The target is a HAD-superfamily hydrolase (subfamily IA, variant 3) from Nitrososphaerota.

Target sequence: MYAVWFVFEKNDAEYFTNIIQELSTKYNSQSFKPHITAYGLVDVDLEKLDKIVTNSIQGQKSFVIEKSKISYSDVFWKTLFVEFKPNEQLIRINKKLTEPLEYFSKYEFIPHASLIYKKMNQDEQQKLANSISIKDHFKVTGMWIQKFHEDIDKWNIVKKYAFS

Starting minibinder: QRALDANLSDSDAALDLLQLLQEMAERARDRGGDERAARRTFARNAERALRRIRHLRRRGTLSPRKARAILRILRRQMDEIFGNAQ

Modelled complex:
């Protein structure tokens, strides 16, 4: 199964990576590359997915997104994450992915960037969410196709696309 | 926040199952070399995972495509823990 990711400009990716690495060290959890899932897990051939992603971003320029808040949940894959304010480019690209991909698998697009994957209690999550300071603006500069594995250390990037 | 089972989306149900499969695989590897006990524990948890998948499918919470993809992952884990899949 594959996922499609929005990815950040180098400095913003490094900014998130430092936070992810700090939290993964503190909580002894697996580290991962910073991203916003543009379309979730789909069981489709990579050649077909490549064409779909290429079409969804044709002529796309880099764009800025804005943090809304830091949130947490009891879902492992949404342990602690940054939410983003509505953005026209995120929504438009997701719609272009959804049209051909929903035949294979549905995905509810709520743009967010995870900071850690770790089972922890809600009190600890709340304290952590309140203690973290995140800057307000991030530049999205491309998309990646990620091959999913249930072991995060085995996540693999199979295609990369740069915006103008 | 999503509600458990009753109001899970297809994506949330899939992610819940994948987290369960990761925990089962880690637990099987951490049994300290007792292969028979590790295999028995994994087999019990795999049956629980299969019942969970059937439950979510009957409720319409989990799509057939995602269920098949998750079952392939579970089969791969079984092969890794019990030896070759050939």
């Amino acid at each position: 199964m594959y996922a499609v990711w929005f990815v950040f400009e180098k400095n913003d990716a490094e900014y998130f990576t430092n936070i992810i690495q700090e939290l993964s060290t503190k909580y002894n959890s697996q580290s991962f590359k910073p991203h916003i899932t543009a379309y979730g897990l789909v069981d489709v051939d990579l050649e077909k997915l490549d064409k779909i992603v290429t079409n969804s971003i044709q002529g796309q320029k880099s764009f800025v997104i804005e943090k809304s808040k830091i949130s947490y949940s009891d879902v492992f894959w949404k342990t602690l994450f940054v939410e983003f304010k509505p953005n026209e480019q995120l929504i438009r690209i997701n719609k272009k992915l959804t049209e051909p991909l929903e035949y294979f698998s549905k995905y509810e697009f709520i743009p967010h960037a995870s900071l850690i994957y770790k089972k922890m209690n809600q009190d600890e999550q709340q304290k952590l969410a309140n203690s973290i300071s995140i800057k307000d603006h991030f530049k999205v500069t491309g998309m990646w196709i990620q091959k999913f594995h249930e072991d995060i250390d085995k996540w693999n990037i199979v295609k990369k696309y740069a915006f103008s | 926040q999503r509600a458990l089972d009753a109001n899970l989306s297809d994506s949330d149900a899939a992610l819940d199952l994948l987290q369960l499969l990761q925990e089962m695989a880690e637990r099987a590897r951490d049994r300290g070399g007792d292969e028979r006990a590790a295999r028995r524990t994994f087999a019990r948890n795999a049956e629980r995972a299969l019942r969970r998948i059937r439950h979510l499918r009957r409720r319409g919470t989990l799509s057939p495509r995602k269920a098949r993809a998750i079952l392939r992952i579970l089969r791969r884990q079984m092969d890794e823990i019990f030896g070759n899949a050939q």

All structures and outcomes here are computed predictions, and no affinity has been measured.

## Trial 1

Together, Arg2Met, Ser11Val, Leu15Val and Arg65Thr reduce predicted binding relative to the starting design. Beforehand, Ser11 and Leu15 in the binder's first helix rest on the target's Tyr107 and Trp77 respectively, and Arg65 in its third helix lies against the target's Phe104. The variant cannot be placed reliably. Shortening positions 15 and 65 may cost contact with those rings.

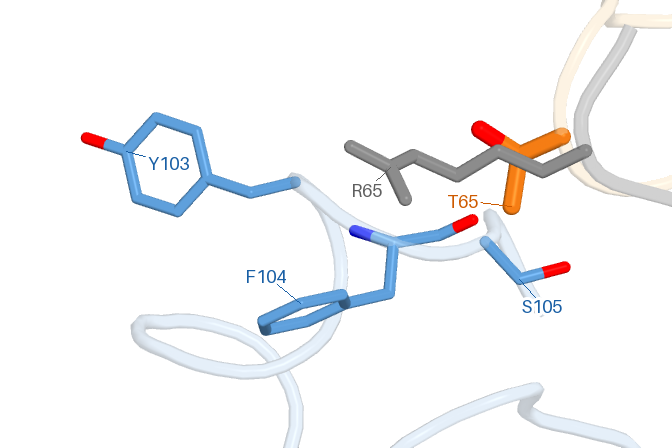
Arg65Thr laid onto the earlier pose near the target's Tyr103, Phe104 and Ser105, with the old side chain gray, the new one orange and target residues blue. Only one of the repeated predictions is pictured each time, with dashes for its possible hydrogen bonds; the text follows the consensus of the predictions, so the two can differ.

## Trial 2

By the model's reckoning, the Asp16Gln and Ala43Phe variant is a weaker binder than the working design, which is still the starting sequence. Neither original residue, in the first and second helices respectively, touches the target consistently. The variant has no dependable pose, and the contacts do not explain why.

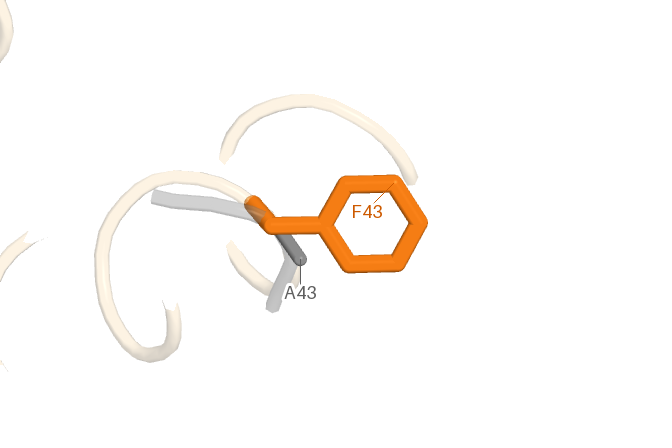
Ala43Phe laid onto the earlier pose, with no target residue close enough to draw.

## Trial 3

With Arg2Lys, Gln19Thr, Ile73Leu and Arg76Phe, the complex is predicted to be looser, and its arrangement is uncertain. In the working design, Gln19 leans on the target's Phe76 and Ile73 on its Glu150. Binder Arg76 forms a salt bridge with that glutamate and a hydrogen bond with the target's His149. Phenylalanine can supply neither, a plausible cost among the four changes.

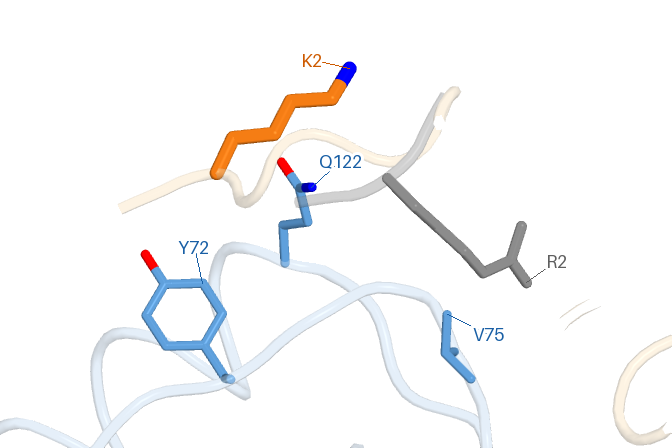
Arg2Lys laid onto the earlier pose near the target's Tyr72, Val75 and Gln122.

## Trial 4

With Leu15Met and Gln19His, predicted affinity rises above that of the working design. Leu15 meets only the target's Trp77, whereas Met15 also reaches its Leu41 and Phe148 and keeps the backbone hydrogen bond to Trp77. His19 extends the contact at its position from the target's Phe76 to Trp77 as well. A flexible nonpolar chain and a flat ring seem to suit this aromatic patch, though their shares cannot be separated. Both mutations carry forward.

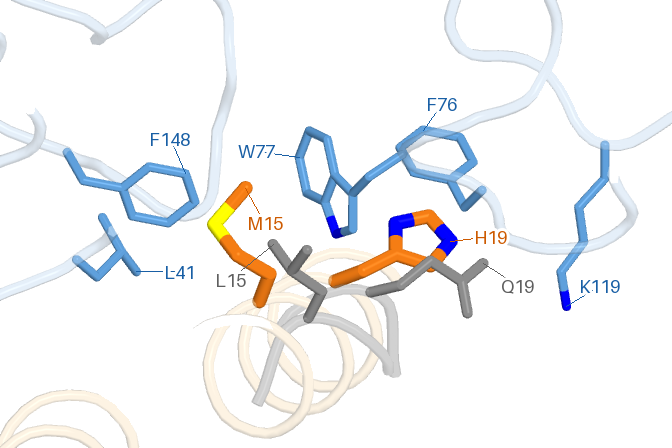
Leu15Met and Gln19His beside the target's Leu41, Phe76, Trp77, Lys119 and Phe148.

## Trial 5

For Asn7Arg with Gln22Gly, the predicted call is better. Both lie in the first helix. Arg7 finds no lasting partner, and Gly22 only grazes the target's Glu150, where glutamine lay against both Glu150 and Asp151. The binder shifts: its first three residues leave the target's Tyr72, while Leu18 and Ala69 gain contact with the target's Met1 and Asp43 respectively. Removing a side chain may let the helices settle differently. Both mutations join the working design.

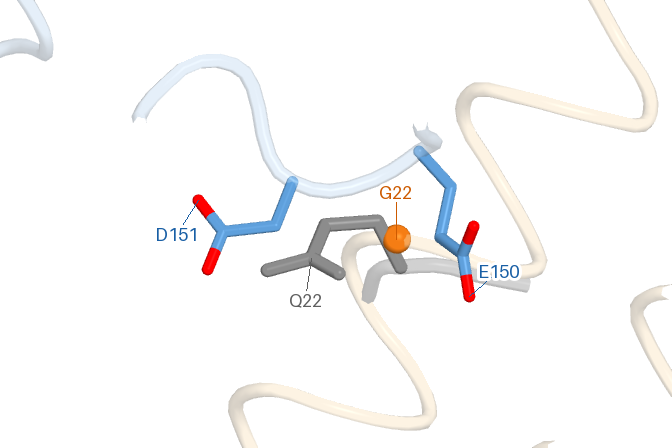
Gln22Gly beside the target's Glu150 and Asp151.

## Trial 6

The Leu18Lys and Ile73Leu variant seems, in the model, to bind far less strongly, and it has no trustworthy pose. Leu18, in the first helix, sits against the target's Met1 and Phe148, while Ile73 only brushes the target. Putting a charge against those nonpolar side chains is the likelier problem, but it is not tested alone.

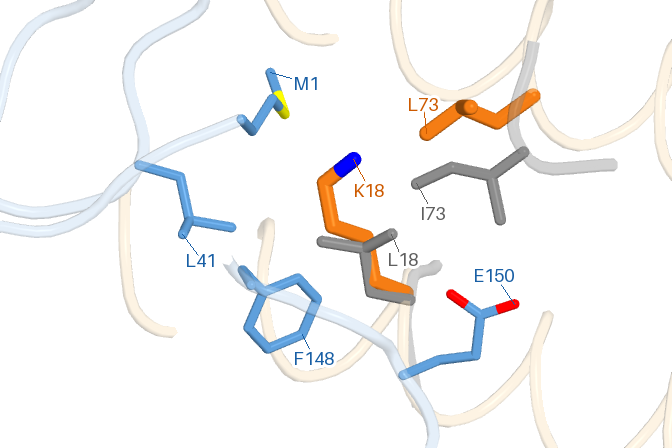
Leu18Lys and Ile73Leu near the target's Met1, Leu41, Phe148 and Glu150.

## Trial 7

In this binder, Ser11Lys and Ser63Thr sharply reduce predicted binding. Ser11 lightly touches the target's Lys106 and Tyr107, and Ser63, in a loop, just reaches its Phe104. The model cannot settle on a placement for the variant. These small residues may have little room to grow, although such faint contacts leave the cause open.

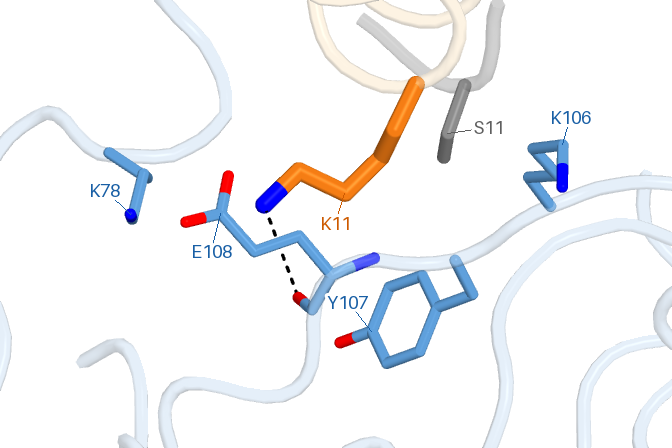
Ser11Lys near the target's Lys78, Lys106, Tyr107 and Glu108.

## Trial 8

The model rates the Arg65Lys and Arg76Asn variant a far weaker binder than the working design. Lys65 barely reaches the target's Phe104, and the short, neutral Asn76 loses the salt bridge to its Glu150. The binder moves back toward the target's Tyr72 and gives up the contacts gained in trial 5. Arginine's reach and flat, charged tip may matter at either site.

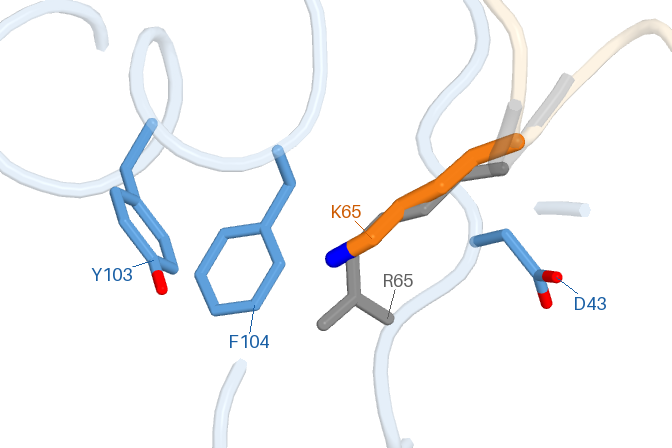
Arg65Lys near the target's Asp43, Tyr103 and Phe104.

## Trial 9

The complex bearing Met15Gln, Ser63Leu, Arg65Lys and Arg76Gln is predicted to be much looser, with no reliable pose. A polar amide replaces the methionine that meets the target's Leu41, Trp77 and Phe148. The binder also loses the arginines facing the target's Phe104 and Glu150, so several explanations compete.

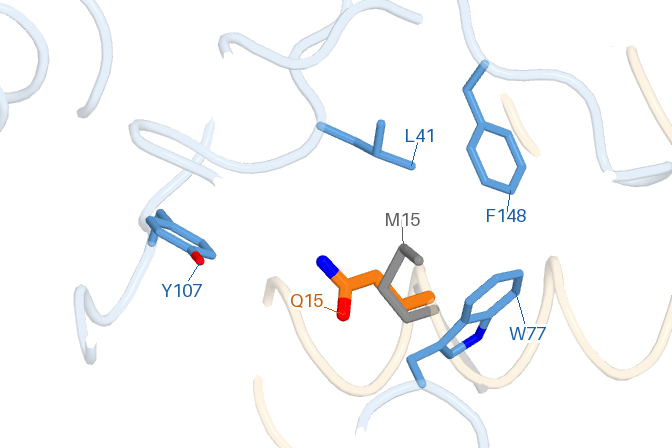
Met15Gln laid onto the earlier pose near the target's Leu41, Trp77, Tyr107 and Phe148.

## Trial 10

With Met15Leu and Arg65Val, predicted affinity sinks far below that of the working design. Leu15 keeps all of methionine's partners, but Val65 hardly touches the target's Phe104. The pose shifts, and binder Ala69 leaves the target's Asp43. This points toward the loss of Arg65, without clearing the leucine.

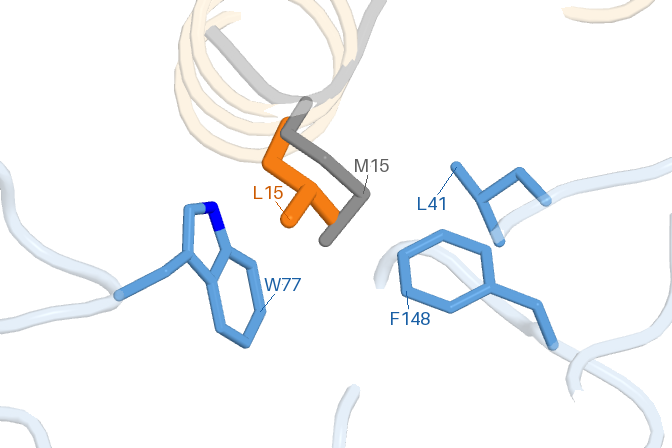
Met15Leu beside the target's Leu41, Trp77 and Phe148.

## Trial 11

For Ser9Asn with Ile73Thr, the model's call is better. Ser9, in the first helix, has no regular partner, whereas Asn9 hydrogen-bonds to the target's Glu108. Thr73 stays in light contact with the target's Glu150, and a small polar residue may suit that acidic neighbor. Binder Arg7 and Asp12 also gain salt bridges to the target's Asp74 and Lys78 respectively. Both mutations are kept.

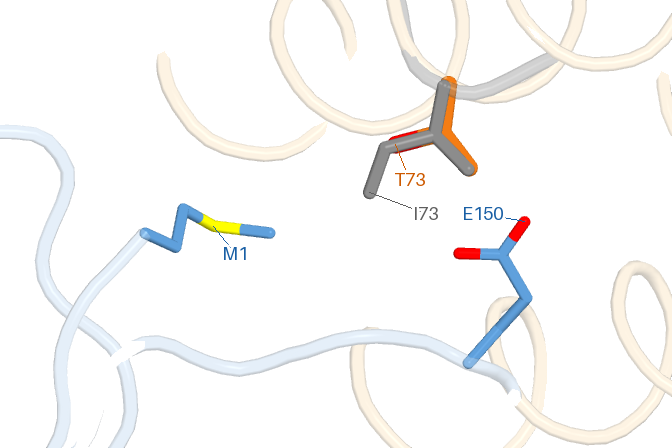
Ile73Thr near the target's Met1 and Glu150.

## Trial 12

The variant with Asp12Glu, Asp16Val, Leu18Phe and Lys66Leu appears, by prediction, to bind more strongly. Leu18 at this stage rests only on the target's Phe148, while Phe18 spans its Met1, Leu41, Phe148 and Glu150. In the third helix, Leu66 trades lysine's hydrogen bond to the target's Ser105 for packing against Leu41 and Ser105. Val16 only skims the target. Binder Asp10 gains contacts with the target's Ser105 and Lys106.

Glu12 loses the salt bridge at its position, and the other polar links from trial 11 also disappear, so broader nonpolar packing may outweigh them. All four mutations carry forward.

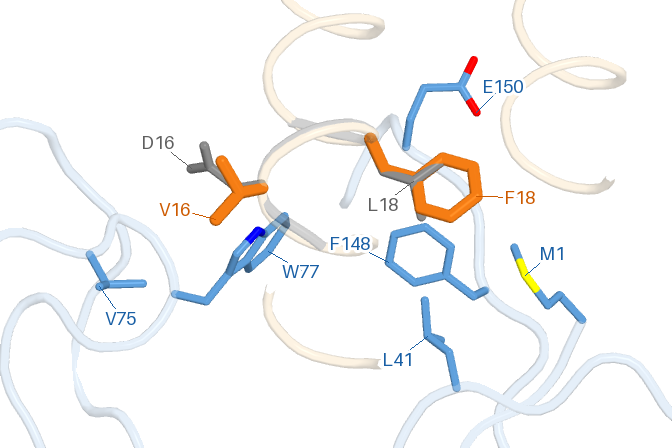
Leu18Phe and Asp16Val near the target's Met1, Leu41, Val75, Trp77, Phe148 and Glu150.

## Trial 13

Ala6Asp and Gly32Ala leave predicted binding about the same. Neither position, in the first helix and a loop respectively, holds a contact with the target before or after. Binder Arg7 regains its salt bridge to the target's Asp74 with no clear benefit. The working design stays unchanged.

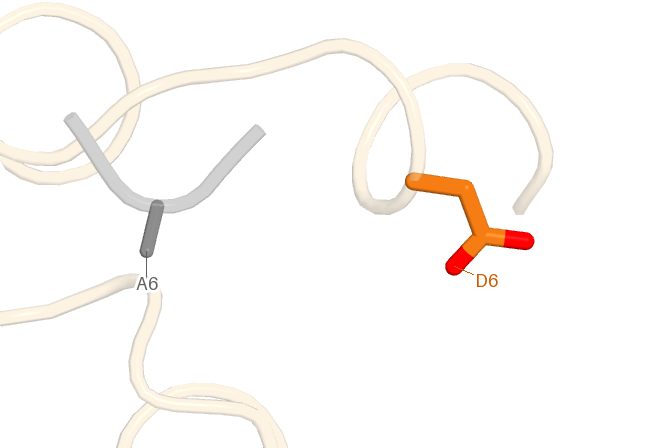
Ala6Asp with the old binder laid onto the new pose and no target residue close enough to draw.

## Trial 14

As modelled, the Val16Ser, Phe18Leu, Leu20Arg and Thr61Ser variant is a weaker binder. Leu18 retains the target's Met1 and Phe148 but misses its Leu41 and Glu150. Position 16 remains marginal, and positions 20 and 61 stay off the interface. Binder Ser11 also loses a backbone hydrogen bond to the target's Lys106, and Glu23 a salt bridge to its Lys119. The result is consistent with the larger ring filling site 18 better.

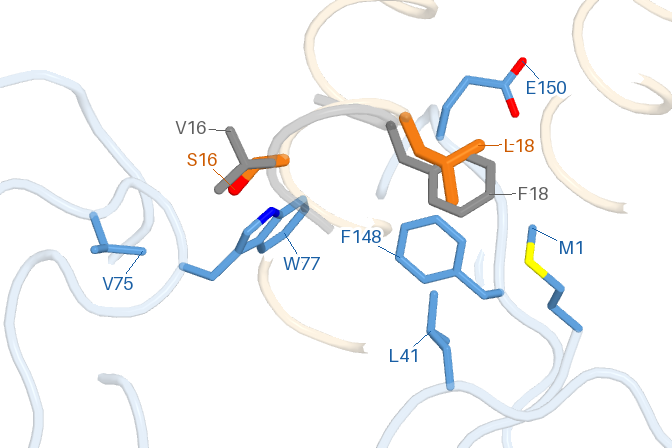
Phe18Leu and Val16Ser near the target's Met1, Leu41, Val75, Trp77, Phe148 and Glu150.

## Trial 15

With Gly22Tyr, Arg65Asn, Leu66Trp and Ala69Gln, the modelled complex is likely looser. The new residues do find partners on the target: Tyr22 lies against Glu150 and Asp151, Trp66 spreads onto Met1, Val42 and Asp43, and Asn65 and Gln69 hydrogen-bond to Asp43. However, position 65 leaves the target's Phe104, binder Arg72 loses its salt bridge to Asp43, and binder Asp10 loses its hydrogen bond to the target's Lys106 backbone. The added bulk may displace more useful interactions.

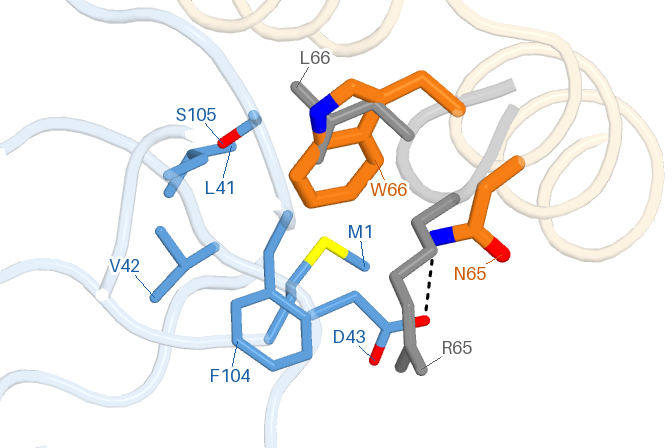
Leu66Trp and Arg65Asn near the target's Met1, Leu41, Val42, Asp43, Phe104 and Ser105.

## Trial 16

With Asp10Tyr and Arg72Ala, predicted affinity falls steeply and no dependable pose emerges. Asp10 fits against the target's Ser105 and Lys106 and hydrogen-bonds to the backbone there, which a bulky tyrosine may be unable to do. Alanine cannot replace the salt bridge from Arg72, in the third helix, to the target's Asp43. Either change could be responsible.

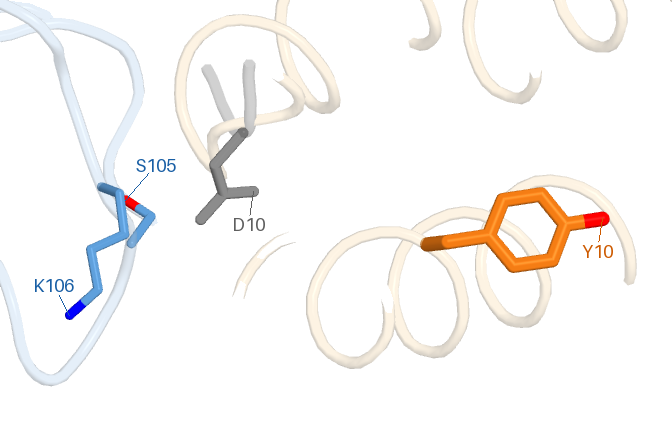
Asp10Tyr laid onto the earlier pose beside the target's Ser105 and Lys106.

## The final design

The best design overall comes from trial 12 and carries the mutations of trials 4, 5, 11 and 12. It is predicted to bind far better than the starting design, with a confidently modelled interface.

Final sequence: QRALDARLNDSEAAMVLFHLLGEMAERARDRGGDERAARRTFARNAERALRRIRHLRRRGTLSPRLARAILRTLRRQMDEIFGNAQ

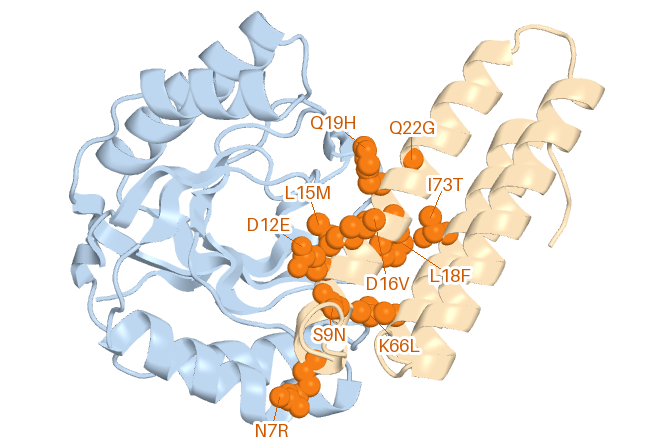
The final complex, with the target pale blue, the binder pale orange and side chains that differ from the start as orange spheres.

## What the target wants

Mutations always come in groups here, so preferences at single positions are inferences. The predictions favor a binder whose first and third helices cover the target's Met1, Leu41, Phe76, Trp77 and Phe148. That means a flexible nonpolar residue at 15 (Met), rings at 18 (Phe) and 19 (His), and a medium nonpolar residue at 66 (Leu).

Around this patch, they favor arginines at binder positions 65, 72 and 76, facing the target's Phe104, Asp43 and Glu150 respectively. Compact polar residues suit binder positions 10 and 11 (Asp and Ser), along the target's Ser105 to Tyr107, as well as 63 (Ser) and 73 (Thr). Positions 22 and 69 fare best small (Gly and Ala).

The predictions argue against polar or charged side chains at 15 and 18, replacing any of the three arginines, and enlarging the small residues, even when the extra bulk adds contacts.